Mutating an antibody Fv against a FeoA family protein

An arginine sits in a loop at the middle of this site, between a pair of helices on one side and an isoleucine-rich loop on the other. The target is a FeoA family protein from Thermodesulfobacteriota, possibly just one domain of it.

Target sequence: MTTNINLSNVCVGRSYCILGYELETSEYAQKLRKMGFVEGTPIELAPIKISDPMIFQIRGSRVALRKIEAKQIKVGEL

Starting Fv: VH: QVKLVQSGAEVKKPGASVKVSCKASGYTSTDVIIAWVRQAPGQGLEWIGEIIPAIGFTNYAQKFQGRATMTADTSTSTVYMELSSLRSEDTAVYYCARHDNSDHGMAVWGQGTTVTVSS VL: DIQMTQSPSSLSASVGDRVTITCQASQDVINLVNWYQQKPGKAPKLLIYYADNLESGVPSRFSGSGSGTDYTFTISSLQPEDIATYYCQQFLLMLVTFGGGTKVEIK

The predicted pose of the binder on its target:
Amino acid sequence: MTTNINLSNVCVGRSYCILGYELETSEYAQKLRKMGFVEGTPIELAPIKISDPMIFQIRGSRVALRKIEAKQIKVGEL
Amino acid sequence: QVKLVQSGAEVKKPGASVKVSCKASGYTSTDVIIAWVRQAPGQGLEWIGEIIPAIGFTNYAQKFQGRATMTADTSTSTVYMELSSLRSEDTAVYYCARHDNSDHGMAVWGQGTTVTVSS
Amino acid sequence: DIQMTQSPSSLSASVGDRVTITCQASQDVINLVNWYQQKPGKAPKLLIYYADNLESGVPSRFSGSGSGTDYTFTISSLQPEDIATYYCQQFLLMLVTFGGGTKVEIK
């Protein structure tokens, strides 16, 4: 998997997994992990016309993140 | 220009429910975020939650979880906020607001709906 | 929920003065902070988004700055029409909290 992309750059119709965070020890990364955004978790972009926020499908739920937030989350394409 | 027009003032007794409407007019899209914010007399702003009508996504402040319900009728460009089990402290002006696509803040606001809860 | 502690709760200043209002978040909000102006009897008006971006049509005397937990709103030269209450707002993870507001008056 040759990835150096963040969650703000993902495309509808593709599957990704969480690889980590821009700042691993930040309060933001800790908060996201508590919400289930843990390394290895599958995530997909929902198909809506709104470009910001982005709506993601993760762990059977929908979660909204602003693009600036999504930029903090490293992902790899599955 | 987009305008948000809200339903008229309501007077309610404690324990009742109120349902406030917010209709978009002018150029509008169903792929928008509509937030609800209230302001008690002489008090600050309090966010209740938001809805994305196109996909039925809702998000509520913890304080209002279980009491507030937001719905949408996309055919009429109207969203609704219903607040149940009203108390006197729910007396406030209730605003709907649309996020600005370019700045990601609440840029377009409705005129407000006064809800008075009294015995 | 993330608290936004806004200071001061009120202030009086002369026309032409520099006015500074601060908000402190209970945790890092990664610049997801907006500032609103509200005049009596009116709905709020968005002035600043994402900590330091000026909303279209807003006069350049208004500005914002900050990072982490500490955010500042500035009116470089107070005008009579700036009498209002100002609110900060954080929206980390799409959950919104407003500051308590700052009432600005002309002395």

All structures and outcomes here are computed, and none was measured in the lab. H: and L: mark the antibody's heavy and light chains, numbered sequentially along each, and residues without a prefix are the target's. Each design is made from, and compared with, the best so far, called the incumbent.

Design 1. L:Phe91Trp scores far below the starting Fv. This CDR-L3 phenylalanine rests against Arg66, the central arginine. With tryptophan, no reliable binding mode emerges, so I can only infer that the larger ring does not fit.

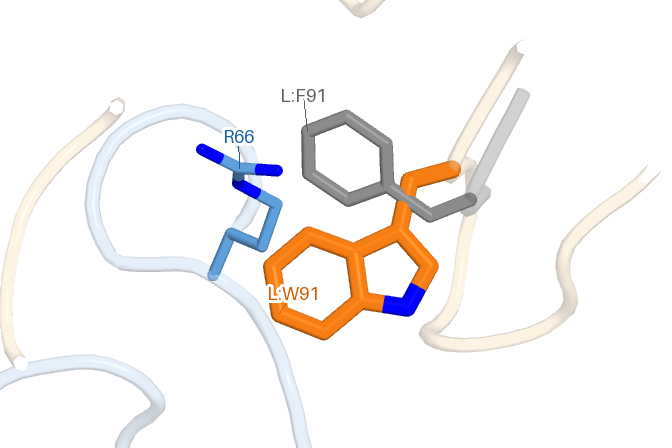
L:Phe91Trp beside Arg66, with the old side chain gray, the new one orange and target residues blue. Here and below, any dashes link polar atoms that lie close in one sampled model; the discussion ignores those that don't recur across predictions.

Design 2. H:Ile33Thr + H:Ile55Val + H:Ala107Val ranks worse. In CDR-H1, threonine only grazes Pro53, which H:Ile33 lay against. In CDR-H2, valine keeps the contact with Ile48 but loses the target's Ile55 and a backbone hydrogen bond to Arg62. H:107 makes no lasting contact either way. Reduced nonpolar contact is a plausible cause, though the mutations cannot be separated.

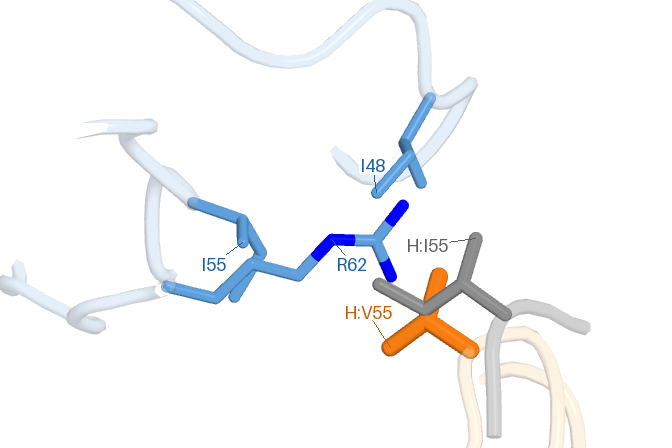
H:Ile55Val with Ile48, Ile55 and Arg62.

Design 3. L:Tyr50Lys is predicted to diminish binding. The CDR-L2 tyrosine only brushes Asp52 and Arg66, and lysine forms no lasting salt bridge with the aspartate. Contacts shift elsewhere too: H:Ser102 gains hydrogen bonds to Asp52, while H:His99 loses its bond to Arg66. A positive charge may be unwelcome so near that arginine.

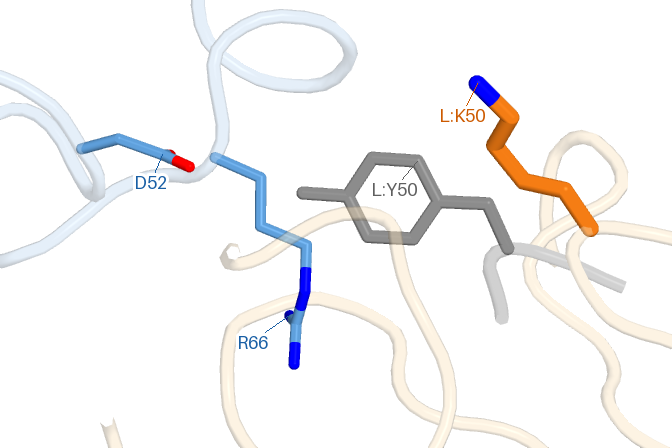
L:Tyr50Lys with Asp52 and Arg66.

Design 4. With L:Ile30Ala + L:Tyr50Trp + L:Leu92Phe, the modelled interface deteriorates sharply. L:Ile30 lay against Tyr28 and Glu69, and L:Leu92 against Tyr28 and Lys31, all on the helices. Shrinking one side chain while enlarging the others may spoil the fit, but there is no trustworthy structure to show which matters.

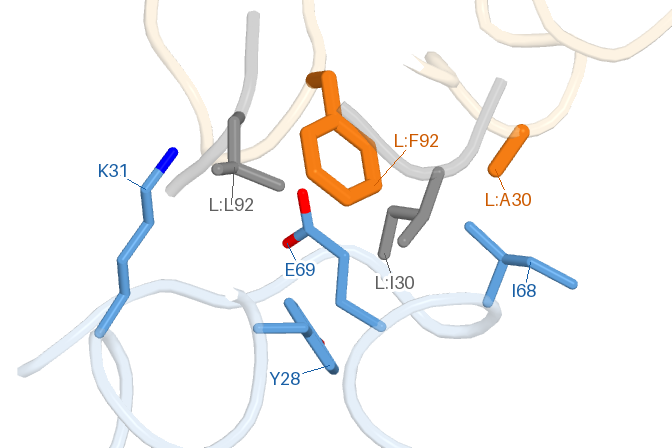
L:Leu92Phe and L:Ile30Ala with Tyr28, Lys31, Ile68 and Glu69.

Design 5. L:Phe91Arg is predicted to destabilize the complex severely, and the model finds no convincing placement for the Fv. An aromatic face suits the flat, charged end of Arg66, whereas another arginine would bring like charges together.

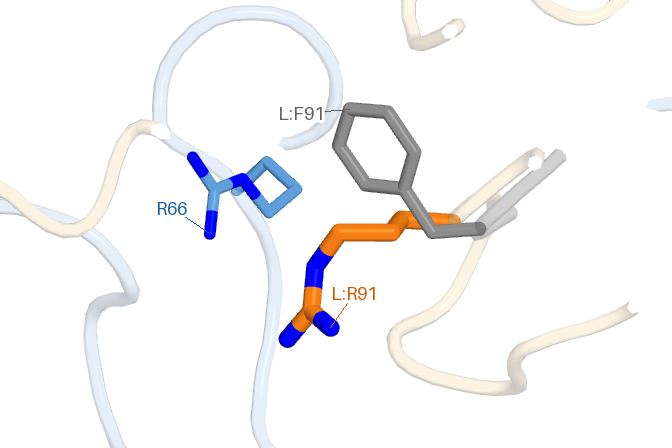
L:Phe91Arg beside Arg66.

Design 6. H:Asn101Asp scores above the starting Fv and becomes the incumbent. The CDR-H3 asparagine had no persistent target contact. Aspartate settles against Ile50 and Ser51, hydrogen bonding to the Ser51 side chain and the backbone of Ser51 and Asp52. The side chains are nearly the same size, so the gain probably comes from the carboxylate, a good acceptor for hydroxyl and backbone NH groups.

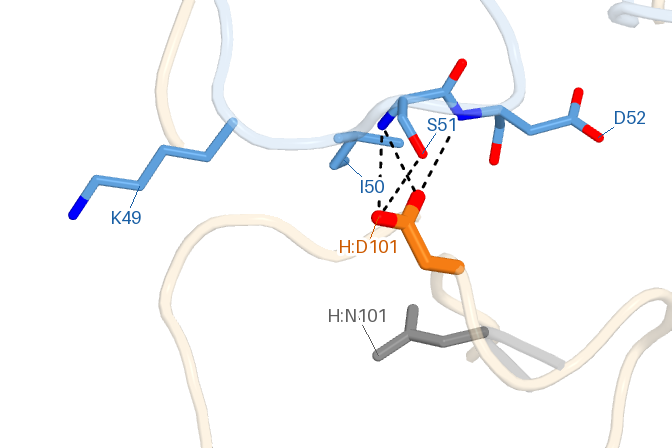
H:Asn101Asp with Lys49, Ile50, Ser51 and Asp52.

Design 7. H:Ile55Ser ranks worse than the incumbent. Serine hardly reaches Ile48 and Ile55, the backbone bond to Arg62 goes, and H:Asp101 loses part of its hold on the loop. A small polar group seems a poor partner for this greasy patch.

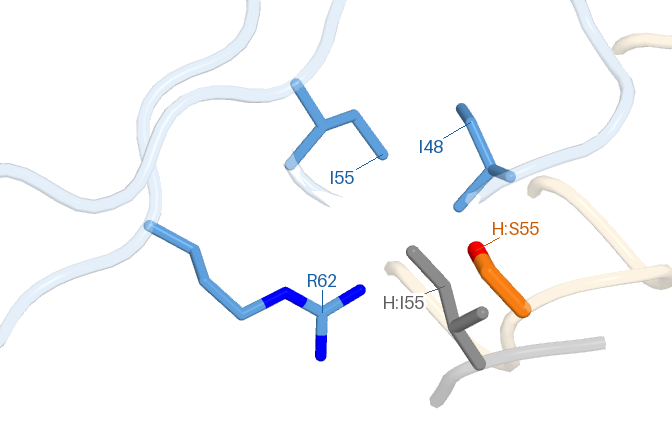
H:Ile55Ser with Ile48, Ile55 and Arg62.

Design 8. H:Ile55Leu also scores below the incumbent. Leucine still meets both target isoleucines, yet the backbone bond to Arg62 disappears. Hydrophobicity alone is evidently not enough. Since valine and serine lost that bond too, isoleucine's particular length and branching may be what positions the CDR-H2 backbone.

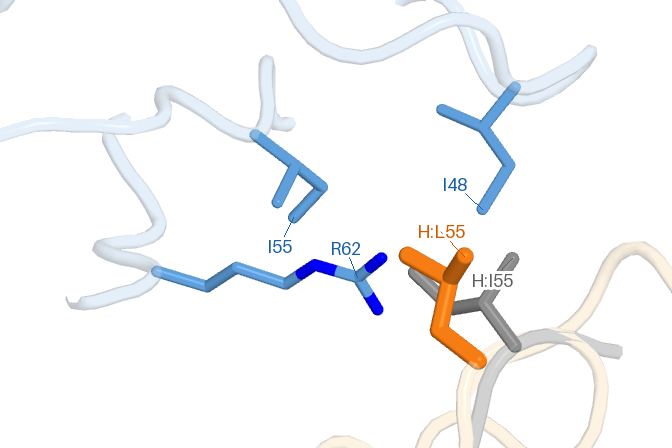
H:Ile55Leu with Ile48, Ile55 and Arg62.

Design 9. L:Gln27Tyr + L:Ile30Arg + L:Leu95Gly is predicted to boost binding, and all three are carried forward. In CDR-L1, tyrosine keeps glutamine's contact with Glu27, adds Lys31 and hydrogen bonds to the Tyr28 backbone. Arginine trades isoleucine's contact with Glu69 for Tyr28 and Gln72, hydrogen bonding to the latter. L:95 stays off the target. Longer side chains with polar tips plausibly suit these helices, but the credit is shared.

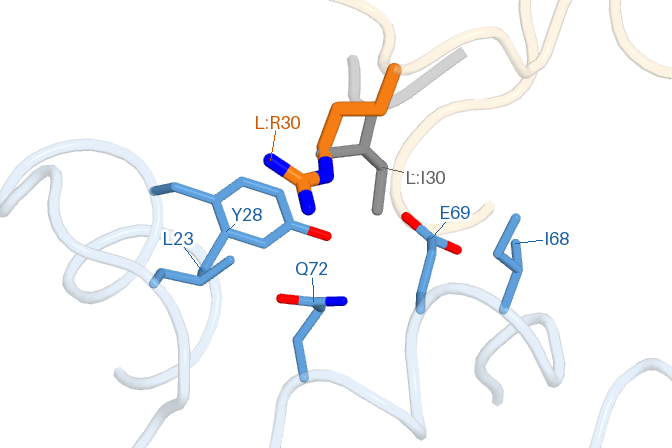
L:Ile30Arg with Tyr28, Ile68, Glu69 and Gln72.

Design 10. H:Ile55Gly + H:Asp101Ser + L:Leu93Gln ranks far worse and gives no dependable model of the complex. L:Leu93 had nestled among Tyr28, Lys31, Met35 and Glu69, its backbone bonded to Glu69. Making it polar while trimming the heavy chain's anchors probably weakens both ends of the interface.

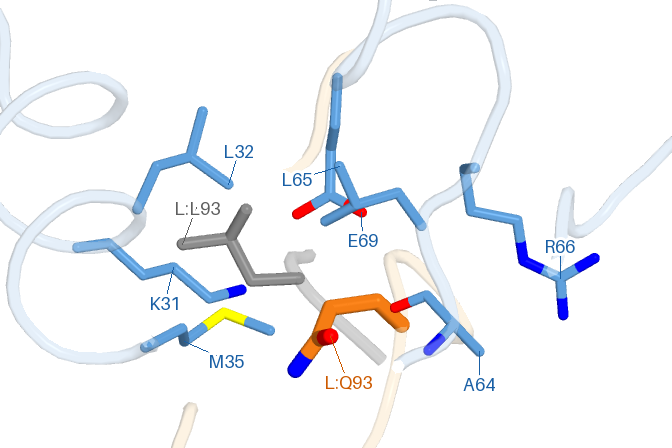
L:Leu93Gln with Lys31, Leu32, Met35 and Glu69.

Design 11. The modelled interface deteriorates badly with H:Ile33Lys + H:Gly56Pro + L:Leu92Ile. Lysine gives up the Pro53 contact and puts its charge near Arg66. Proline loses glycine's faint touch on Arg62, and neighbouring H:Ile55 loses its backbone bond. L:92 still meets Tyr28. Repulsion and a constrained CDR-H2 are both suspects.

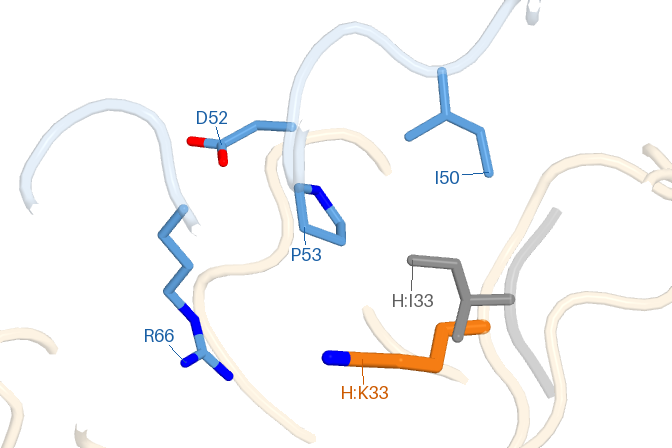
H:Ile33Lys with Ile50, Asp52, Pro53 and Arg66.

Design 12. L:Phe91Gln scores far below the incumbent. Glutamine only skims Arg66, and the light chain's contacts rearrange, with L:Arg30 losing its Gln72 bond and L:Leu93 leaving Tyr28. Larger, charged and neutral polar replacements have now all lost, which suggests that phenylalanine's size and flat face both matter.

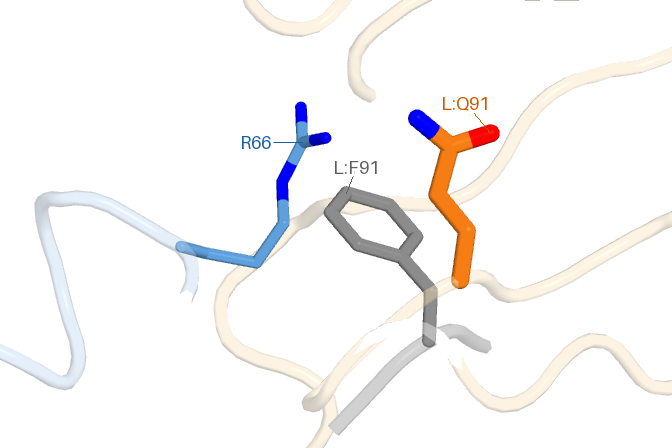
L:Phe91Gln beside Arg66.

Design 13. L:Tyr27Arg is predicted to diminish binding greatly. Arginine gains a salt bridge with Glu27, but it also sits against the like-charged Lys31 and lacks tyrosine's bond to the Tyr28 backbone. A neutral ring appears to suit this mixed-charge surface better.

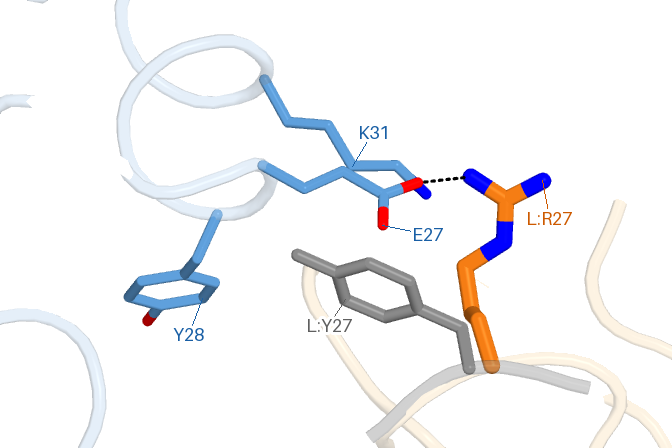
L:Tyr27Arg with Glu27, Tyr28 and Lys31.

Design 14. H:Asp101Ser + L:Arg30Lys + L:Phe91Leu ranks much worse. Serine loses the Ser51 hydrogen bonds and only brushes Asp52. Lysine keeps the charge but lets go of Tyr28 and the Gln72 bond. Leucine still contacts Arg66 and adds a backbone bond to it. The lost polar contacts could explain the drop, though no mutation is isolated.

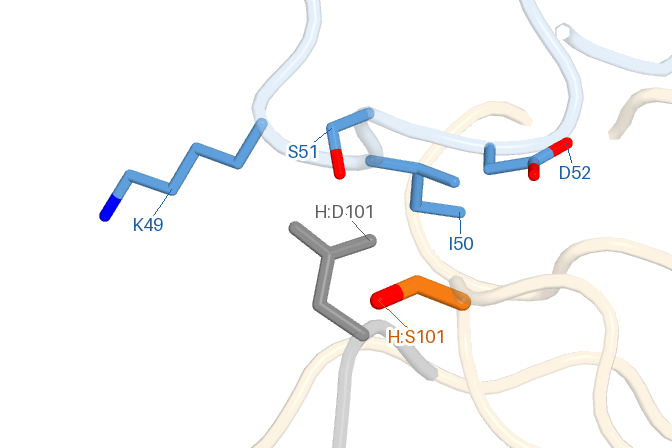
H:Asp101Ser with Lys49, Ile50, Ser51 and Asp52.

Design 15. H:Phe57Trp is predicted to stabilize the complex and joins the incumbent. Tryptophan preserves this CDR-H2 position's contacts with Ile55, Arg62 and Ala64, and adds a hydrogen bond to the Arg62 backbone. Its ring NH is a donor that phenylalanine lacks, which likely outweighs H:Asp31 losing its Ile50 contact and its bond to the Lys49 backbone.

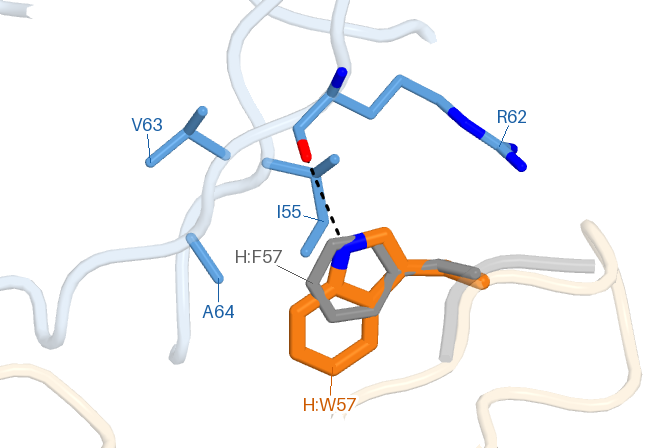
H:Phe57Trp with Ile55, Arg62, Val63 and Ala64.

Design 16. H:Trp57Pro scores below the new incumbent. Proline makes no sustained target contact, and H:Ile55 loses its backbone bond as well. H:Asp103 gains a salt bridge to Arg66 but also comes close to the like-charged Asp52. The strand surface seems to need a broad ring over it.

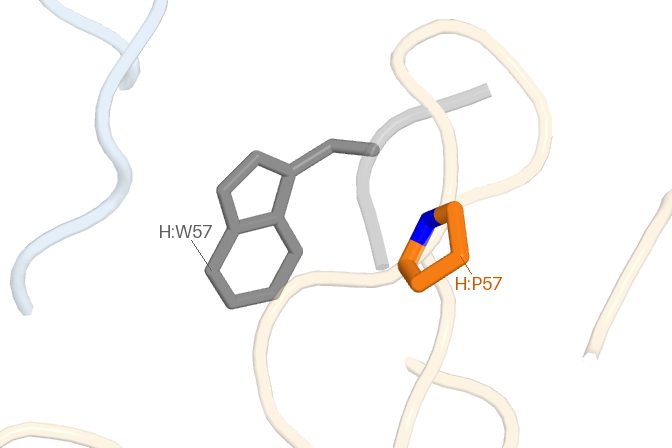
H:Trp57Pro, with the old binder laid onto the new pose and no target residue near enough to draw.

Design 17. H:Ile52Leu + L:Phe91Leu + L:Met94Phe is predicted to destabilize the complex heavily. H:Ile52 had touched Ile50 and Ile55, L:Phe91 lay on Arg66, and L:Met94 fitted against Pro53, Ala64 and Leu65. All remain hydrophobic, so shape is the likely problem, but no credible arrangement emerges to confirm it.

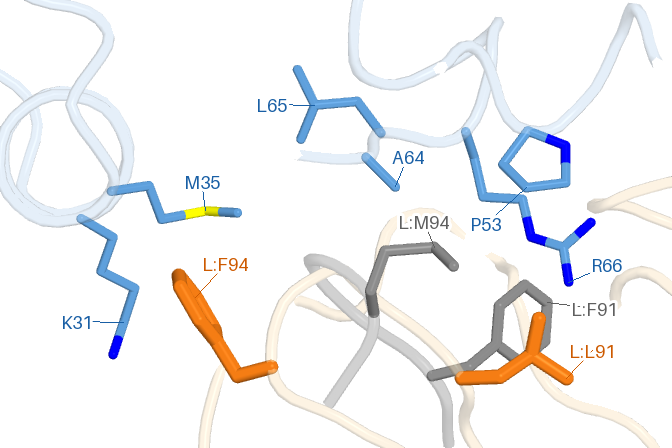
L:Met94Phe and L:Phe91Leu, laid onto the earlier design's pose, with Met35, Pro53, Ala64, Leu65 and Arg66.

The best overall is design 15, which carries H:Phe57Trp + H:Asn101Asp + L:Gln27Tyr + L:Ile30Arg + L:Leu95Gly. It ranks far better than the starting Fv, and its interface is predicted with confidence.

Final Fv: VH: QVKLVQSGAEVKKPGASVKVSCKASGYTSTDVIIAWVRQAPGQGLEWIGEIIPAIGWTNYAQKFQGRATMTADTSTSTVYMELSSLRSEDTAVYYCARHDDSDHGMAVWGQGTTVTVSS VL: DIQMTQSPSSLSASVGDRVTITCQASYDVRNLVNWYQQKPGKAPKLLIYYADNLESGVPSRFSGSGSGTDYTFTISSLQPEDIATYYCQQFLLMGVTFGGGTKVEIK

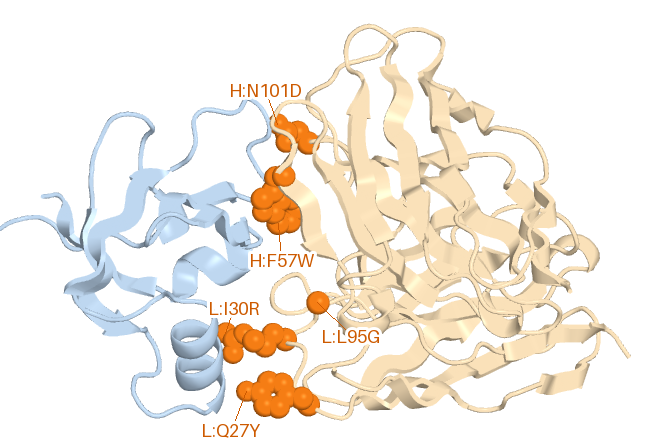
The final complex, with the target pale blue, the binder pale orange and side chains that differ from the start as orange spheres.

So what does this target want? The predictions favor a closely fitted nonpolar core: phenylalanine at L:91 against Arg66, isoleucine at H:55 against Ile48 and Ile55, and tryptophan at H:57 over Arg62 and Ala64. H:Ile33, H:Ile52, L:Leu93 and L:Met94 fill out that core, although they were only changed in combinations.

Around it, the predictions favor well-placed hydrogen bonds, often to the target's backbone, from aspartate at H:101 by Ser51 and tyrosine at L:27 by Tyr28. L:Arg30 also lies against Tyr28, but its individual value is untested and its Gln72 bond is absent from the final model. The predictions disfavor positive charge near Arg66 or Lys31, proline or small side chains at the CDR-H2 contacts, and even conservative swaps at L:91 and H:55.